A nanobody against an ATP synthase delta/epsilon subunit domain

The starting design was a 125-residue nanobody that lay along an exposed strand of its target, the ATP synthase F1 complex delta/epsilon subunit N-terminal domain-containing protein from the Parcubacteria group. All structures and binding effects described here were computed, and none was measured.

Target sequence: MLRLIVAQVDKTLFEGEITQVTCPGEMGDLTVLSHHAPLVTPLRAGELKIVDHEGVETYIKVTGGILEVGSNTATILL

Starting nanobody: QVQLQESGGGLVQAGGSLRLSCAASGRTSGIKEIGWFRQAPGKEREFVAAIHWTEDITKYVDSVKGRFTISRDNSKNTVYLEMNSLKPEDTAVYYCGADLETPGSNVGGNNYDYWGQGTQVTVSS

Predicted complex (target, then binder):
Amino acid sequence: MLRLIVAQVDKTLFEGEITQVTCPGEMGDLTVLSHHAPLVTPLRAGELKIVDHEGVETYIKVTGGILEVGSNTATILL
Amino acid sequence: QVQLQESGGGLVQAGGSLRLSCAASGRTSGIKEIGWFRQAPGKEREFVAAIHWTEDITKYVDSVKGRFTISRDNSKNTVYLEMNSLKPEDTAVYYCGADLETPGSNVGGNNYDYWGQGTQVTVSS
């Protein structure tokens, strides 16, 4: 499982345990799973696709931001 | 203090389409999200789709993705569920529910406090 937080400066848009998140990276879409290597990368305008272990898909439109991947964690600051 | 009224159910052939509406009234400014759920005879109520009241955030259960689309019209305080490519297994009573933001509430909880009375969807083969 991967712990994901998606937040703006003043509020949290999503927080929970997930199986994957697909993000609009500057060089194309990237998908983060558990045990992904650490990285920090900017995001372009697009849409986050978040999938939990029950298969529920959450879609969040974004205009940009920063993705930070750590040890079984991902944080997206918009 | 939130009232929800579903409409748009009916009888439809497999492969057909229906659009459900969920009209919200009362203190709607406190709504965090509106969700659609369904319950077939002898089964537990199951999640179908949800939309955040103010942000561009939508959720779908795996079995309906690509076939159902959730949307809202904030000027009418109404959420819609567009159901396409309907199958007999989609037959159920469809309920809308409201999850409210409470002062001091914890992040990450989905706790639907208000429910409509339901609308029947029947998909015949």
């Amino acid at each position: 499982m991967l712990r994901l937080i998606v937040a703006q400066v003043d509020k949290t848009l999503f927080e929970g345990e997930i199986t994957q998140v697909t993000c609009p990276g500057e060089m194309g879409d990237l998908t983060v799973l558990s045990h992904h290597a650490p990285l920090v990368t900017p995001l372009r305008a697009g849409e986050l696709k978040i999938v939990d272990h029950e298969g529920v898909e959450t879609y969040i439109k974004v205009t940009g931001g920063i993705l930070e991947v750590g040890s079984n964690t991902a944080t997206i600051l918009l | 203090q939130v009232q929800l009224q579903e409409s748009g159910g009916g009888l439809v052939q497999a492969g057909g389409s229906l659009r459900l509406s969920c009209a919200a009234s009362g203190r709607t400014s406190g709504i965090k999200e509106i969700g659609w759920f369904r319950q077939a005879p002898g089964k537990e109520r199951e999640f179908v789709a949800a939309i955040h009241w103010t942000e561009d955030i939508t959720k779908y259960v795996d079995s309906v993705k690509g076939r159902f689309t959730i949307s809202r019209d904030n000027s009418k305080n109404t959420v819609y569920l567009e159901m396409n490519s309907l199958k007999p297994e989609d037959t159920a009573v469809y309920y809308c529910g409201a999850d409210l933001e409470t002062p001091g509430s914890n992040v990450g909880g989905n706790n639907y406090d208000y429910w409509g009375q339901g609308t029947q969807v029947t998909v015949s083969s």

Residues are numbered sequentially along each chain, not by an antibody scheme. The binder's Asp56 and Thr58 in CDR2 and framework Tyr60 made backbone hydrogen bonds with target Lys61, Tyr59 and Glu57, respectively, pairing like neighboring strands of a sheet. Binder Glu55 and Lys65 formed salt bridges with target Lys11 and Glu57, while binder Phe47 rested on target Val56. This design served as the first lead.

The first design, D56W/T58K, changed the binder residues paired with target Lys61 and Tyr59. Our calculations indicated that it was neutral toward complex formation. Both backbone bonds survived, and Trp56 lay against target Lys61 as the aspartate had. Main-chain bonds can outlast a change of side chain, which probably explains the tolerance.

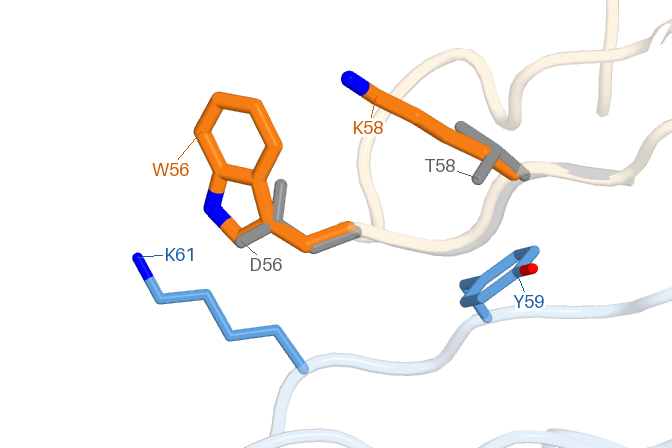
D56W/T58K beside target Tyr59 and Lys61, with old side chains in gray, new ones in orange and target residues in blue. These views use one predicted model apiece and draw its polar contacts as dashes; the discussion ignores those that don't recur across predictions.

K59Y/G108Y replaced a lysine resting on target Thr58 and a CDR3 glycine with no steady contact. The predicted outcome was a much less stable complex. No reliable pose emerged, so either ring, or both, could have been responsible.

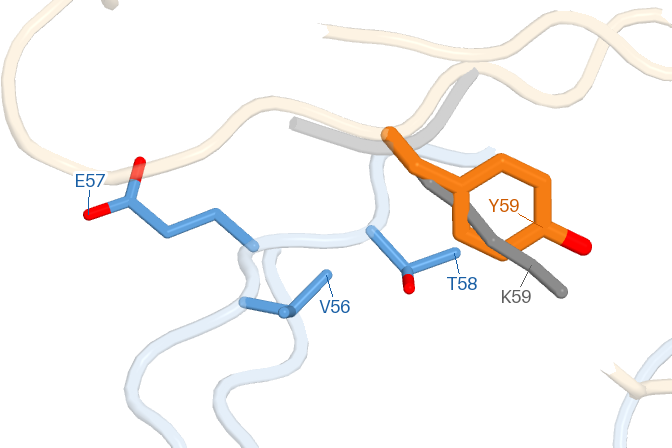
K59Y near target Val56, Glu57 and Thr58.

D56W/I57T/T58Y changed both strand-pairing residues and the isoleucine between them, which touched target Leu13 and Ile60. For this variant, predicted affinity declined sharply. The binder could not be placed with confidence. Since Trp56 had been tolerated earlier, suspicion fell on the smaller, polar Thr57 or the bulky Tyr58.

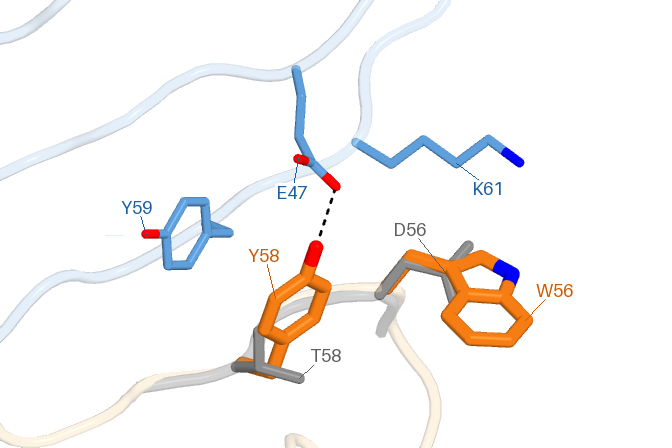
T58Y and D56W with target Glu47, Tyr59 and Lys61.

E55R/I57L altered the glutamate that bridged to target Lys11 and touched Leu13, along with the adjacent hydrophobic contact at binder position 57. With these mutations, the binder was expected to grip far more loosely than the current lead. It had no dependable pose. Arginine would put a positive charge beside the target's lysine, a likelier problem than the conservative leucine.

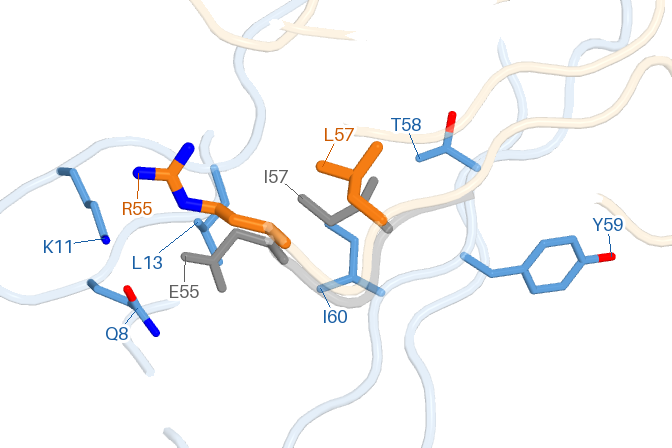
I57L and E55R near target Lys11, Leu13 and Ile60.

I57L/V107I paired the same leucine with a change to the CDR3 valine that touched target Thr12. This yielded a binder predicted to be about equivalent to the current lead, which stayed in place. Leu57 kept target Leu13 and Ile60 and also reached Thr58, while Ile107 made no steady contact. Leucine's tolerance here pointed to arginine as the trouble in the previous design.

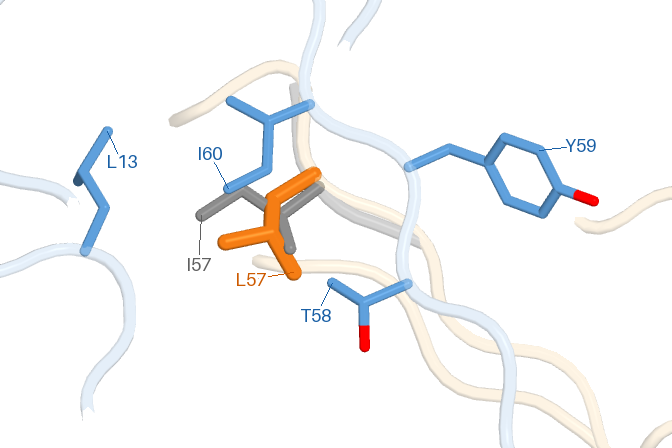
I57L among target Leu13, Thr58, Tyr59 and Ile60.

D56Q/G108N changed the aspartate against target Lys61 and the noncontacting CDR3 glycine. Taken together, the mutations appeared to favor binding in the calculations, and both were carried forward in a new lead. Gln56 preserved the existing contacts. Asn108 settled against target Phe14 and hydrogen-bonded to the Glu15 backbone, and binder Glu55 now also packed against target Lys11. A polar amide reaching a second target strand may have helped, although neither mutation was tested alone.

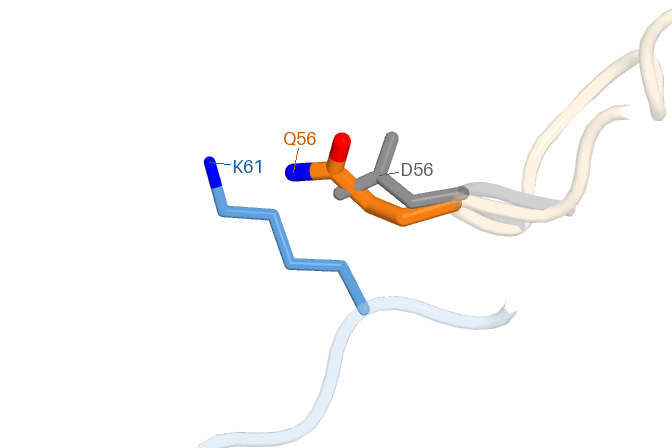
D56Q beside target Lys61.

E55L/I57V/V107A removed the salt bridge to target Lys11, shortened the isoleucine on target Ile60 and trimmed Val107, which in this lead touched target Thr12, Leu13 and Phe14. Our calculations indicated that it strongly disfavored complex formation. Leu55 still lay against target Lys11 and Leu13, and Val57 against Ile60, but Ala107 reached only Leu13. Nonpolar contact apparently could not make up for the lost charge pair and reduced CDR3 packing.

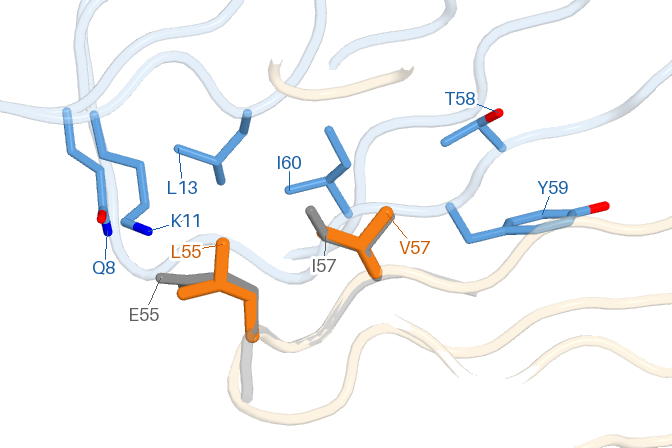
E55L and I57V near target Lys11, Leu13 and Ile60.

K59R/V107T changed the lysine on target Thr58 and the valine spanning target Thr12 to Phe14. The modelled outcome was a destabilized complex. Arg59 kept its contact, but Thr107 had no steady partner, and binder Asn108 lost both target Phe14 and Glu15. Replacing a methyl group with a hydroxyl may have loosened this part of CDR3.

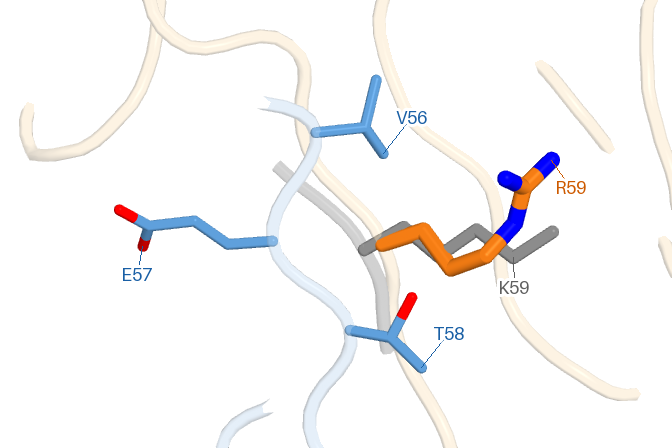
K59R near target Val56, Glu57 and Thr58.

I57W/N108H put rings in place of the isoleucine on target Ile60 and the asparagine at target Phe14 and Glu15. Predicted affinity for this variant fell steeply. No convincing pose was found. Tryptophan may have been too large for the site, though the histidine could also have contributed.

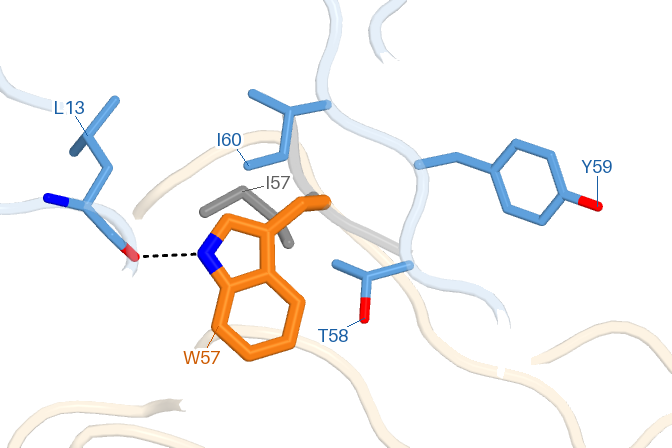
I57W with target Leu13, Thr58, Tyr59 and Ile60.

I57D/T58D introduced acids at the residue touching target Ile60 and the one paired with target Tyr59. The binder was then expected to hold the target much more weakly than the current lead. Its placement was uncertain. Burying a carboxylate against hydrophobic side chains is costly, and aspartate is also a poor strand former.

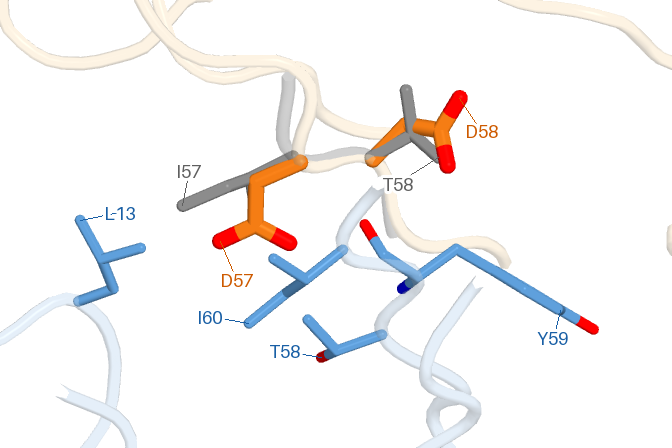
I57D/T58D laid onto the earlier design's pose, near target Leu13, Tyr59 and Ile60.

E55A/V107G cut back the side chains that engaged target Lys11 and the stretch from Thr12 to Phe14. It yielded a looser predicted binder. Neither new residue made steady contact, so the decline plausibly reflected the loss of the salt bridge, the packing or both.

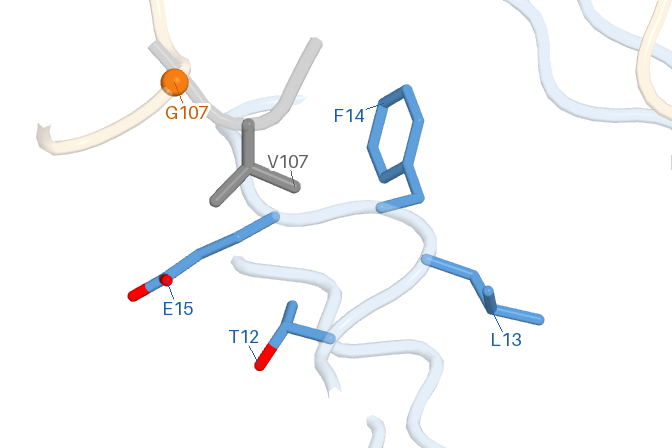
V107G beside target Thr12, Leu13, Phe14 and Glu15.

G30S/Q56S/S105G changed the glutamine against target Lys61 and two residues without steady contacts, in CDR1 and CDR3. As a set, these appeared to favor modelled binding, and all three entered the new lead. Ser56 kept the backbone bond and packing, Ser30 stayed unengaged, and Gly105 grazed target Phe14 and Glu15. Glycine may have let CDR3 settle differently, but these contacts did not clearly explain the gain.

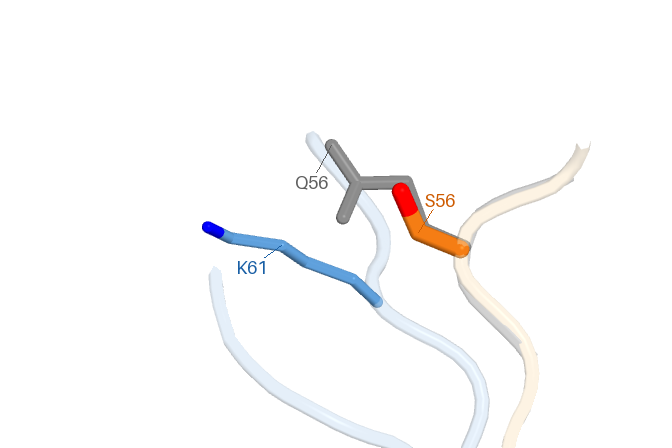
Q56S beside target Lys61.

E55K/T58G reversed the charge facing target Lys11 and removed the side chain from the residue paired with target Tyr59. Our calculations indicated that complex formation was heavily disfavored. No trustworthy pose resulted. Charge repulsion would echo the arginine result, and glycine could also have made the pairing strand too flexible.

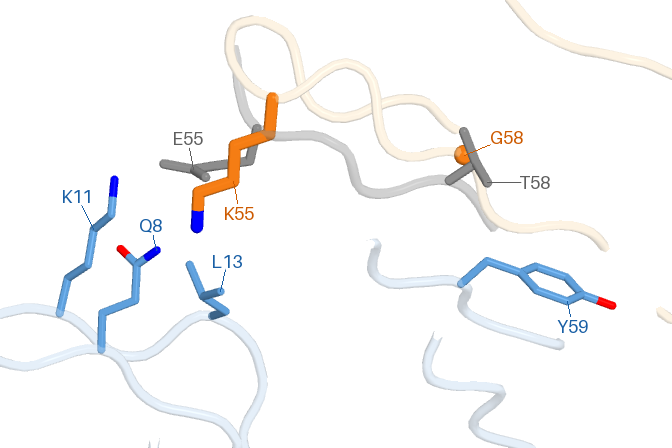
E55K/T58G laid onto the earlier design's pose, near target Lys11, Leu13 and Tyr59.

S56Y/V107L enlarged the serine at target Lys61 and the valine, which by now only brushed target Val56. The computed outcome was a less stable complex. Tyr56 retained the serine's contacts, while Leu107 lightly touched target Glu15 instead. The shift hinted at a disturbed CDR3, without establishing a cause.

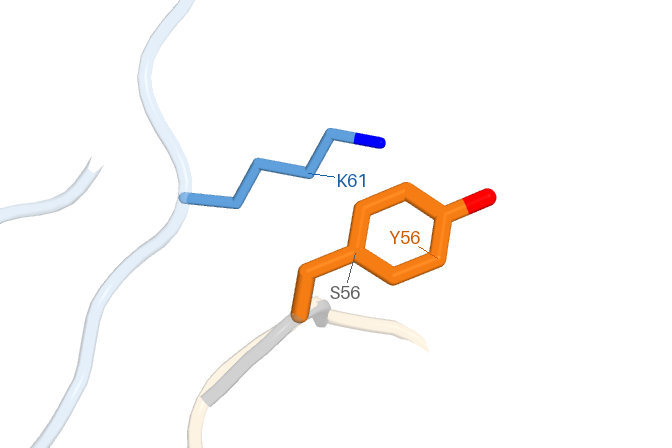
S56Y beside target Lys61.

S56D/P103I/G105A restored the aspartate opposite target Lys61, replaced a noncontacting proline and added a methyl to the glycine near target Phe14 and Glu15. For this variant, computed affinity dropped greatly. Asp56 kept the backbone bond but lost its packing, while Ile103 and Ala105 both met target Phe14. The added hydrophobic contact may have come at the expense of a loop shape that proline and glycine supported.

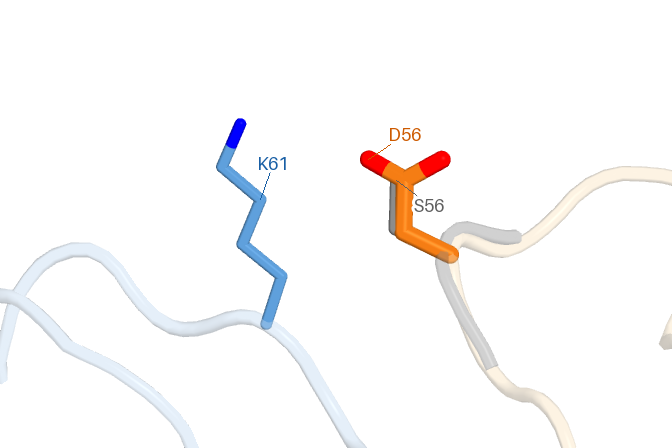
S56D beside target Lys61.

K59A/N106R changed the lysine on target Thr58 and a CDR3 asparagine that, in this lead, hydrogen-bonded to the target's Glu17 backbone. The binder was predicted to grip more loosely than the current lead. Ala59 still touched target Thr58, but Arg106 found no steady partner despite the nearby acids. Losing the short amide's hydrogen bond was a plausible cause.

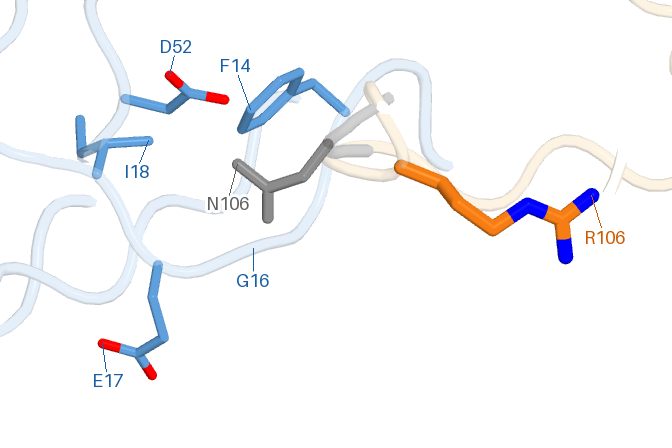
N106R near target Phe14, Glu17 and Asp52.

I57L/D113A revisited the isoleucine on target Leu13 and Ile60 and removed a CDR3 charge with no steady contact. It yielded a tighter predicted binder and became the lead. Leu57 again added target Thr58, and binder Val107 now packed against target Val56, while Ala113 remained unengaged. Leucine had been neutral alongside V107I, so the gain could have come from its packing in this background, an indirect effect of Ala113, or both.

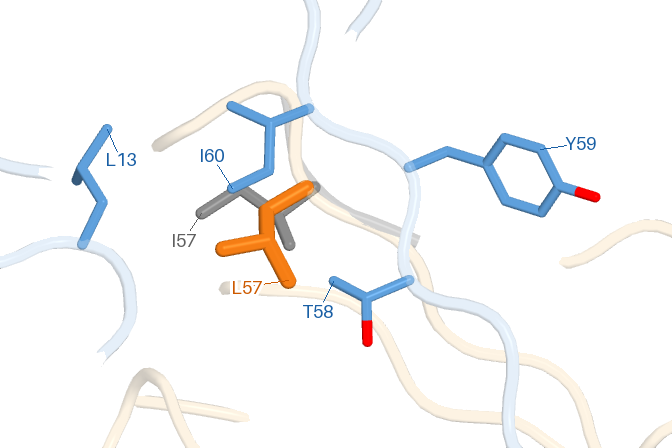
I57L among target Leu13, Thr58, Tyr59 and Ile60.

T58L/N108G/N111L changed the threonine paired with target Tyr59 and two CDR3 asparagines, neither of which had a steady contact in this lead. Together they appeared strongly unfavorable to predicted binding. Leu58 kept the backbone bond, but binder Asn106 lost its hydrogen bonds to target Glu17 and Asp52, and binder Val107 left target Val56. The replaced asparagines may have supported the loop without touching the target.

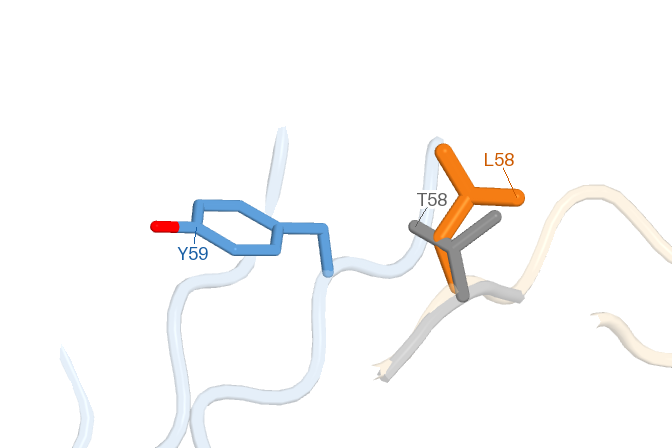
T58L beside target Tyr59.

The best design overall was the lead produced by I57L/D113A, carrying G30S/D56S/I57L/S105G/G108N/D113A relative to the start. It was predicted to bind far better than the starting nanobody, with a confidently modelled interface.

Final nanobody: QVQLQESGGGLVQAGGSLRLSCAASGRTSSIKEIGWFRQAPGKEREFVAAIHWTESLTKYVDSVKGRFTISRDNSKNTVYLEMNSLKPEDTAVYYCGADLETPGGNVNGNNYAYWGQGTQVTVSS

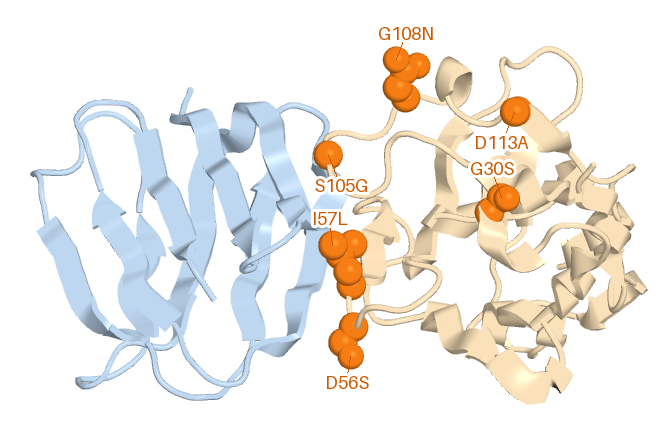
The final complex, with the target in pale blue, the binder in pale orange and side chains that differ from the start as orange spheres.

For this target, the predictions favor a binder strand whose residues 56, 58 and 60 pair with the backbone of target Lys61, Tyr59 and Glu57. They favor glutamate at binder position 55 for target Lys11, and leucine or isoleucine at 57 for the patch formed by target Leu13 and Ile60. Position 56 accepts varied side chains, with serine in the best design, which also retains Thr58 and Lys59. Framework Phe47 and Lys65 add packing and a salt bridge, although neither was varied. In CDR3, the predictions favor keeping Gly104 paired with the target's Glu15 backbone, Asn106 bonded to target Glu17 and Asp52, and Val107 against target Val56.

With the caution that mutations always came in groups, the predictions argue against losing or reversing the charge at binder position 55, putting polar or very large residues at 57, and replacing loop-shaping CDR3 residues merely to add hydrophobic contact.